Interviewer: The target is a DUF6916 domain-containing protein from Rhodothermales.

Target sequence: MSTLSKREHFEGKEGMTLKVHLDEQTTAELTQIDYNDKSNEQVDGFSAVFEGPVDQAFDQDLHRVEHPDAGPGELFLVPVVGGDPQKRHYELTVANLKDKPPGGDTKGE

Starting nanobody, numbered sequentially along the chain: QVQLQESGGGLVQAGGSLRLSCAASGSISLILYSTWYRQAPGKQREWVATMTIFGDTYYASSVEGRFTLSRDNAKNTVYLQMNSLKPEDTAVYYCNLLADYLMYWGQGTQVTVSS

In silico complex, binder last:
Amino acid sequence: MSTLSKREHFEGKEGMTLKVHLDEQTTAELTQIDYNDKSNEQVDGFSAVFEGPVDQAFDQDLHRVEHPDAGPGELFLVPVVGGDPQKRHYELTVANLKDKPPGGDTKGE
Amino acid sequence: QVQLQESGGGLVQAGGSLRLSCAASGSISLILYSTWYRQAPGKQREWVATMTIFGDTYYASSVEGRFTLSRDNAKNTVYLQMNSLKPEDTAVYYCNLLADYLMYWGQGTQVTVSS
């Protein structure tokens, strides 16, 4: 099961719901409420914010999720402070280094 | 290959301050998250604070306003400044990095706050 890291699964997807597995039989539903492009000259990246129920809170970790378009995968979700006391908020950050400049080295080992 | 070295723990009186350091060595290209956890005897590990690669910071409600994350990218080091310490903050503090999509853990550093 791989980490869901494609921009296309989160960009413009406010209102989308994810299922997060709390255990084998229990899931929590998170709703995407924000997306921010974070890219710069060195990093291709973004963040997204999700809200979920206060009675199914979970800690920061790599969580198994079901994405409505991408299917099953994993997301690293971080609890954050939100404005609504009746909701829990979670942040997702994804970043990848941009391609190296031309110069012949094809293995950044 | 990657090694995390925590330092800065110790014994302090309530109301005092400590600064924890987490220095990363080895070959690391991309640190997505830098996180501190803590664990008191007989309790489950508790999330304390997280900094993202973009510099955004998040804190557990029990420490917000008292603890501050910062970093020195030239040294690959993350700091946790802990002010107004309480006996309830007594725990082993662990540094965790999500780097190059792998999780690395430090060995932990003891913080003891006496009343």
């Amino acid at each position: 099961m791989s980490t869901l890291s494609k921009r296309e699964h989160f960009e413009g997807k406010e209102g989308m719901t994810l299922k997060v597995h709390l255990d084998e039989q229990t899931t929590a539903e998170l709703t995407q409420i924000d997306y921010n492009d974070k890219s710069n000259e060195q990093v291709d990246g973004f963040s997204a914010v999700f809200e979920g129920p206060v009675d199914q809170a979970f800690d920061q970790d790599l969580h198994r999720v079901e994405h409505p378009d991408a299917g099953p995968g994993e997301l690293f979700l971080v609890p954050v402070v939100g404005g609504d006391p009746q909701k829990r908020h979670y942040e997702l950050t994804v970043a990848n280094l941009k391609d190296k400049p031309p110069g012949g080295d094809t293995k950044g080992e | 290959q990657v090694q995390l070295q925590e330092s800065g723990g110790g014994l302090v009186q309530a109301g005092g301050s400590l600064r924890l350091s987490c220095a990363a060595s080895g070959s690391i290209s991309l640190i997505l998250y830098s996180t501190w956890y803590r664990q008191a005897p007989g309790k489950q590990r508790e999330w304390v604070a997280t900094m993202t690669i973009f510099g955004d910071t998040y804190y557990a409600s029990s420490v917000e306003g008292r603890f501050t994350l910062s970093r020195d990218n030239a040294k690959n080091t993350v700091y946790l400044q802990m002010n107004s310490l309480k006996p309830e903050d007594t725990a082993v503090y662990y540094c965790n990095l999500l780097a190059d999509y792998l999780m690395y853990w430090g060995q932990g550093t003891q913080v003891t706050v006496s009343s």

Designer: Every structure and binding effect discussed here is computed, not measured.

Interviewer: What does the binder substitution Y59F do?

Designer: Computed binding stays about level, so the starting design stands. In CDR2, Y59 only grazes target V81, and phenylalanine makes no lasting contact. The lost hydroxyl seems to contribute little.

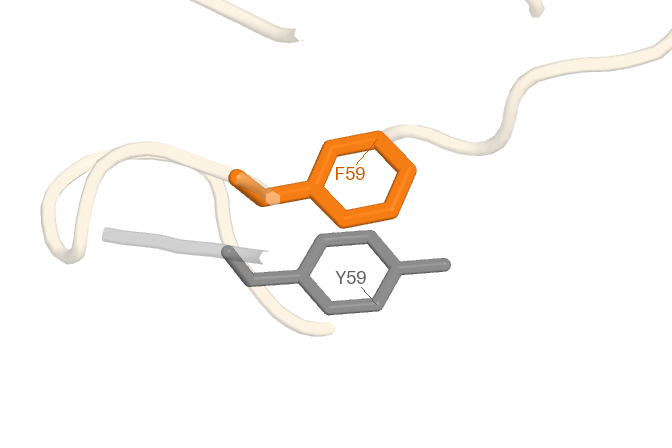
Y59F, with no target residue close enough to draw; close-ups show old side chains in gray, new ones in orange and target residues in blue. Here and below, any dashes link polar atoms that lie close in one sampled model; only those that persist from model to model count as bonds in the text.

Interviewer: What about L32Y with Y33M, in CDR1?

Designer: Computed binding drops sharply, and no reliable complex is predicted. L32 normally rests on target A95, while Y33 lies against target F76, V78 and T93 and hydrogen-bonds to E91 and the T93 backbone. Methionine cannot replace that ring and hydroxyl, though either substitution could be responsible.

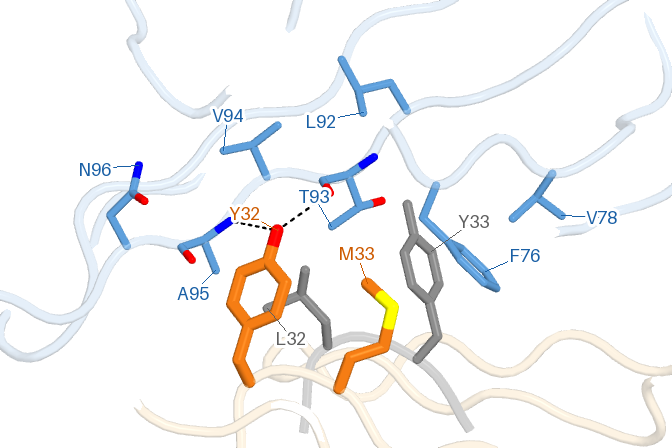
L32Y and Y33M near target F76, V78, T93 and A95.

Interviewer: And S34T with L98F?

Designer: Computed binding goes up, making this the best design so far. Position 34 in CDR1 has no stable target contact with either residue. In CDR3, both L98 and F98 meet target F76. An aromatic partner may suit that ring better, but the two substitutions are not separated.

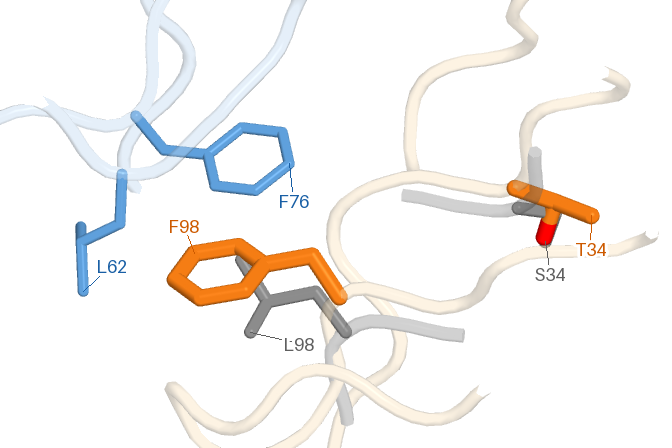
S34T and L98F, with target L62 and F76.

Interviewer: From there, how do L30D and Y59N fare?

Designer: They lower computed binding and are dropped. In CDR1, L30 covers target A95 and L97, whereas aspartate retains only L97. Position 59 loses its faint touch on target V81. A charge beside nonpolar side chains is a plausible cost, though N59 may contribute.

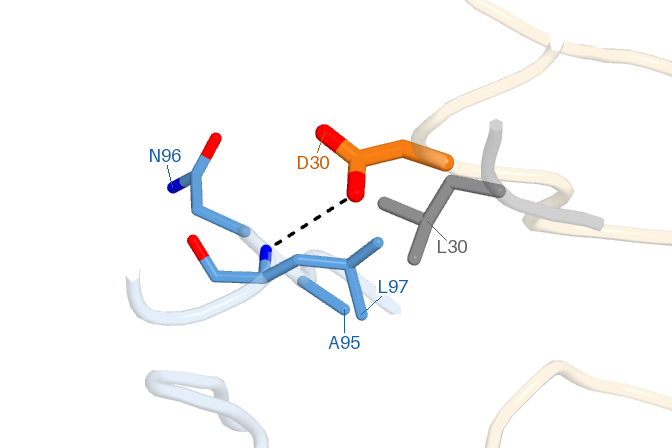
L30D beside target A95, N96 and L97.

Interviewer: The next step combines L32Q, N96K and Y101R.

Designer: Computed binding falls steeply, leaving no trustworthy model of the complex. Beforehand, L32 contacts target A95. In CDR3, the binder's N96 brushes target Q60 and F76, and Y101 now sits against target T3. Burying new polar or charged groups could be costly, but no single culprit emerges.

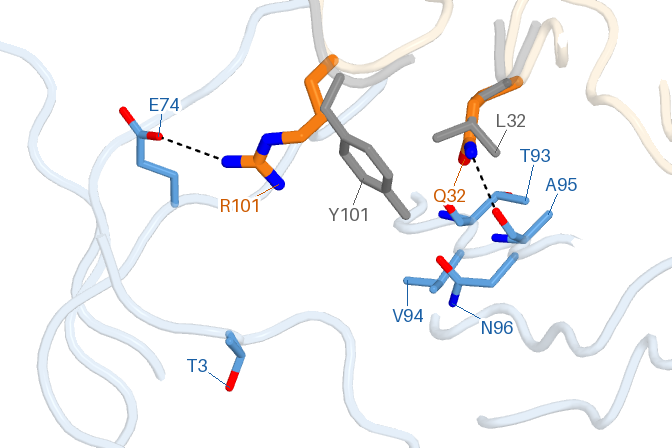
L32Q and Y101R near target T3, E74 and A95.

Interviewer: What happens with Y58R, in CDR2?

Designer: There is little change in computed binding, so Y58 stays. Tyrosine lies against target V80 and E91. Arginine keeps V80 and forms a salt bridge with E91, while binder L32 picks up target V94. The charge pair may merely offset the lost ring.

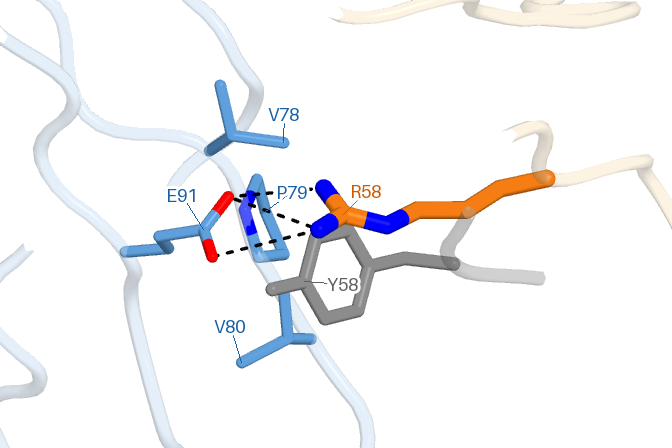
Y58R with target V78, V80 and E91.

Interviewer: And F54I, in the same loop?

Designer: Computed binding goes far down, with no dependable placement of the binder. F54 spreads across target K38, V43, G45 and T93. Glycine leaves room for a flat ring to lie close to the strand, which branched isoleucine probably cannot imitate.

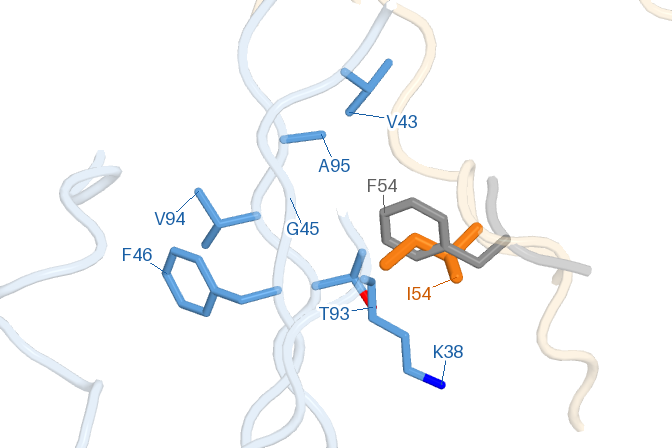
F54I among target K38, V43, G45 and T93.

Interviewer: What of Y33D, Y58F and F98L together?

Designer: The loss in computed binding is large, and the complex becomes uncertain. The step removes Y33's ring, Y58's hydroxyl near target E91, and F98's ring against target F76. Aspartate at 33 might also repel E91, but the effects cannot be disentangled.

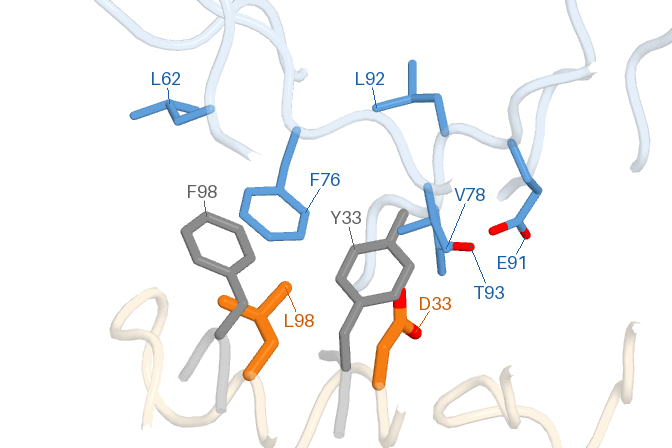
Y33D and F98L near target F76, V78, E91 and T93.

Interviewer: How does M103Q do, in CDR3?

Designer: It raises computed binding and is carried forward. Methionine leans on target F76. Glutamine preserves that contact and adds a hydrogen bond to target D61, so its amide seems well suited to this border between nonpolar and acidic surface.

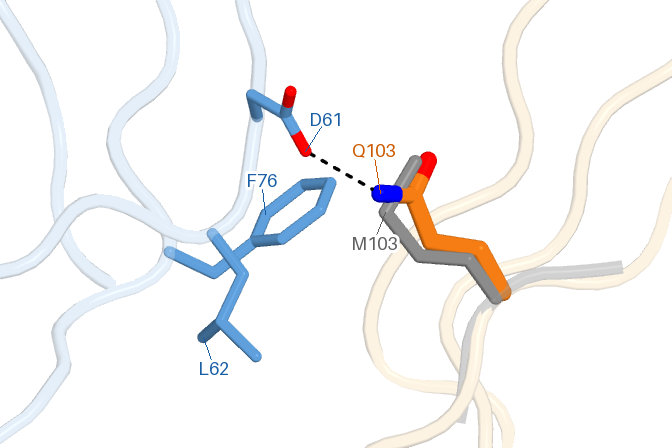
M103Q with target D61, L62 and F76.

Interviewer: And T52S, in CDR2?

Designer: Computed binding rises, giving a new best design so far. Both residues only skim target E91 and T93. Around them, Y33's hydrogen bond moves from the backbone of target T93 to its side chain, and Y58 gains one to target E91. F54 loses target V43, and Y101 loses target T3. Removing a methyl may let the neighbors settle differently.

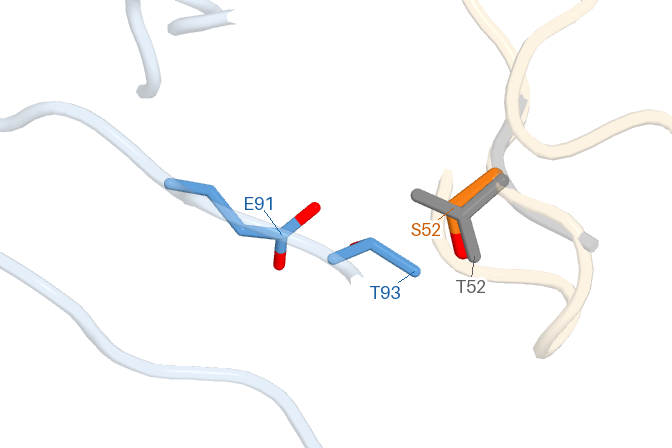
T52S beside target E91 and T93.

Interviewer: What does F54M do to that design?

Designer: Computed binding goes down, so phenylalanine stays. Methionine reaches the same target residues, K38, G45 and T93, and Y101 regains target T3. The contacts alone do not explain the loss, though with isoleucine it suggests a preference for a flat ring.

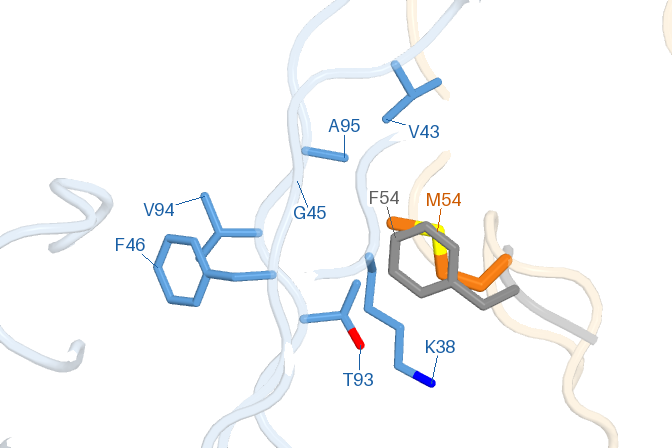
F54M near target K38, G45 and T93.

Interviewer: What about Y33Q alone?

Designer: Computed binding takes a heavy fall. Glutamine keeps the hydrogen bonds to target E91 and T93 but loses target F76. Framework residues Y37 and W47 gain contacts, yet L32 leaves target A95, F98 leaves target L62, and T50 loses its hydrogen bond to target Q60. Polar bonds apparently cannot compensate for the ring.

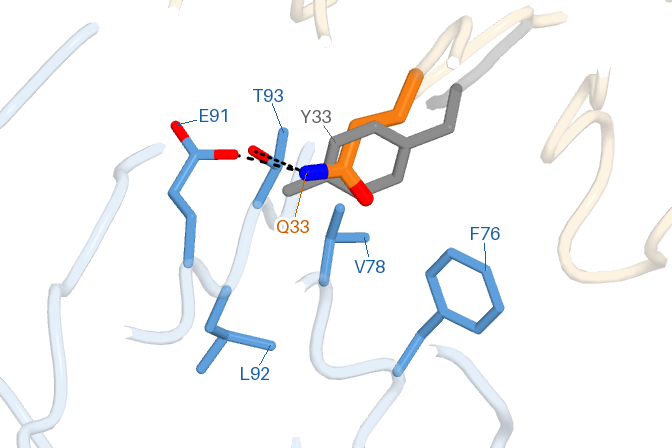
Y33Q with target F76, V78, E91 and T93.

Interviewer: And T35H, also in CDR1?

Designer: Down goes computed binding, by a wide margin. Like threonine, histidine hydrogen-bonds to target Q60, but it also presses against it. T50's bond to Q60 and F98's contact with target L62 disappear, despite new contacts for F54 and Y101. The larger side chain probably crowds this spot.

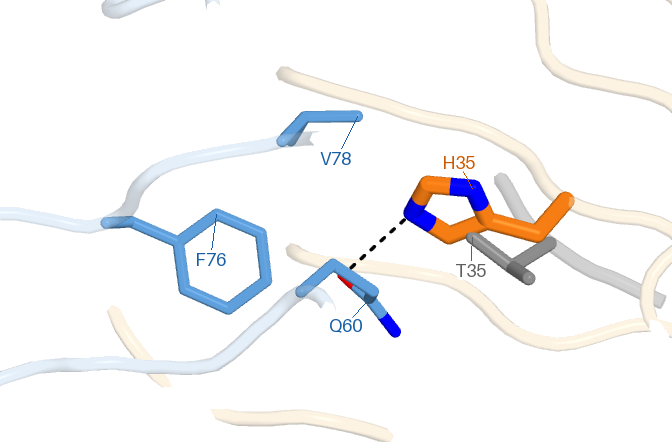
T35H near target Q60, F76 and V78.

Interviewer: How does Y58V turn out?

Designer: Computed binding goes up, and valine joins the best design so far. Tyrosine's packing on target V80 and E91 and its hydrogen bond to E91 give way to glancing contacts along target V78 to V81. Y101 recovers target T3. These contacts do not readily explain the gain.

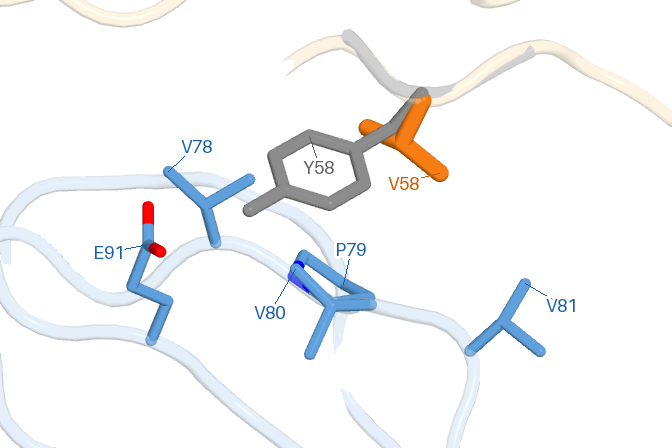
Y58V with target V78, P79, V80, V81 and E91.

Interviewer: Then T35L with Y101I?

Designer: Computed binding is much lower. Leucine touches target Q60 but cannot hydrogen-bond to it, and isoleucine trades target T3 for a slight touch on L62. Y37 gains a bond to Q60 and F54 and V58 add contacts, but T50 and F98 suffer the same losses as with histidine. That suggests crowding at 35 again, although I101 may share the blame.

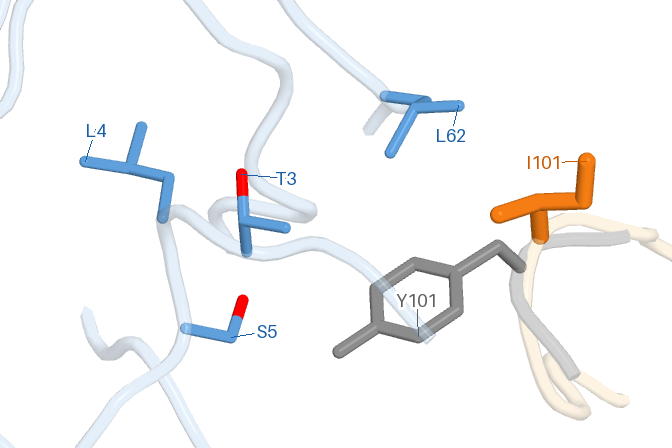
Y101I near target T3, S5 and L62.

Interviewer: What about L32Y with Y101S?

Designer: This pair sends computed binding far down. Y32 keeps leucine's contact with target A95 and adds a hydrogen bond to its backbone, while S101 replaces packing on target T3 with a hydrogen bond. The new bonds leave the drop unexplained; extra bulk at 32 or the missing ring at 101 could matter.

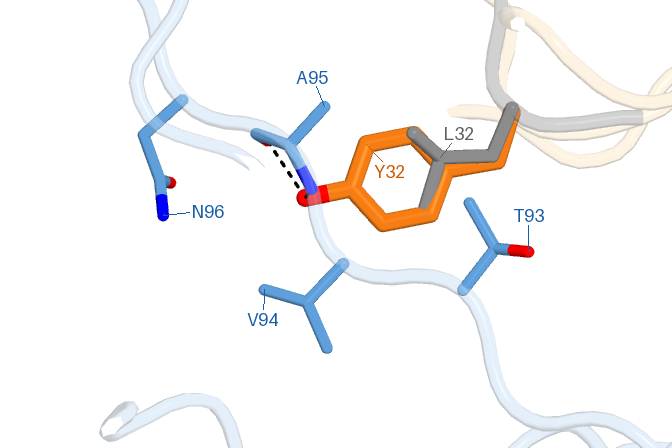
L32Y beside target T93, V94 and A95.

Interviewer: And F54W, F98S and Y101K?

Designer: Computed binding plunges, and the binder has no convincing position. The step alters the rings facing target G45 and T93, target L62 and F76, and target T3, respectively. Tryptophan may be too large, and serine and lysine give up aromatic surface, but their shares are unknown.

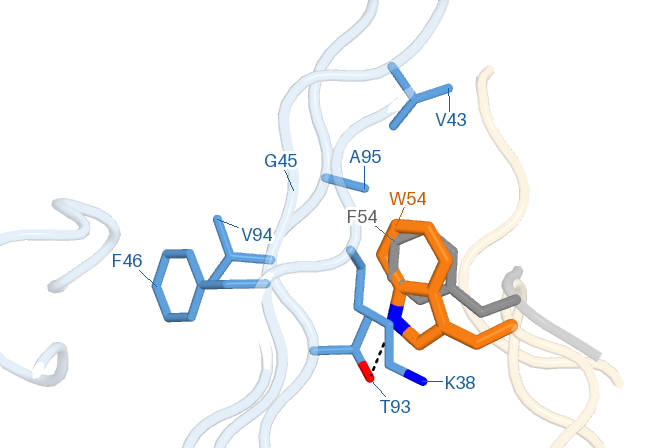
F54W among target K38, V43, G45 and T93.

Interviewer: What do L32V, I53V and D56R do?

Designer: Computed binding climbs, and all three are kept. In CDR2, D56 pairs with target K38 but sits near the like charge of E91. Arginine instead forms a salt bridge with E91 and lies against target V80. Position 32 shifts from target A95 to T93, and V53 loosens its contact with A95. F54 now reaches target A95, V58 meets target V80, and Y101 moves from target T3 to S2. Relieved repulsion is an appealing explanation, but no variant isolates it.

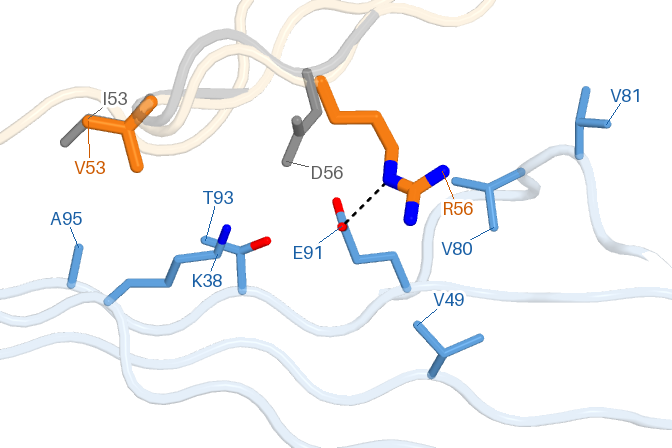
D56R and I53V with target K38, V80, E91, T93 and A95.

Interviewer: Which design comes out best overall?

Designer: That one, with a confidently modelled interface and computed binding far above the start. It carries L32V, S34T, T52S, I53V, D56R, Y58V, L98F and M103Q.

Final sequence: QVQLQESGGGLVQAGGSLRLSCAASGSISLIVYTTWYRQAPGKQREWVATMSVFGRTVYASSVEGRFTLSRDNAKNTVYLQMNSLKPEDTAVYYCNLFADYLQYWGQGTQVTVSS

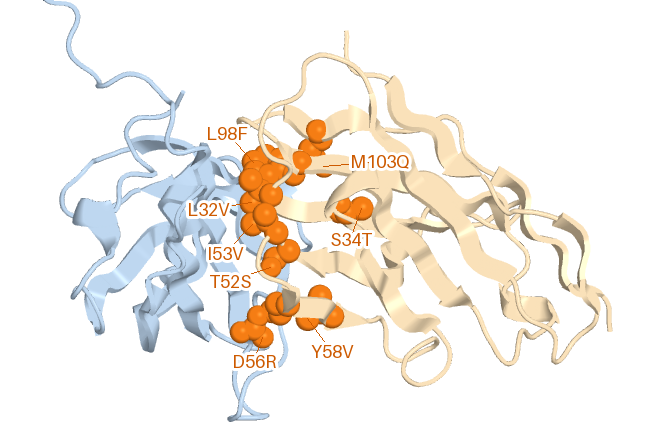
The final complex, with the target pale blue, the binder pale orange and side chains that differ from the start as orange spheres.

Interviewer: So what does this target want from a binder?

Designer: The predictions favor aromatic rings on its strands, with polar partners alongside. Binder Y33 covers target F76 and V78 while bonding to E91 and T93, and binder F54 lies over target G45. Single substitutions support both choices. Less certainly, the predictions favor F98 against target L62 and F76, Y101 near target S5 and E74, and nonpolar L30 by target A95 and L97.

Small hydroxyl-bearing residues at binder positions 35 and 50 suit target Q60, and Q103 suits target D61. Serine at 52 and valine at 58 are favored too, as is a combination that includes R56 facing target E91.

The things to avoid are losing the rings at 33 and 54, adding bulk at 35 and, more tentatively, placing large or polar residues at 32. An extra hydrogen bond or salt bridge does not by itself ensure higher computed binding.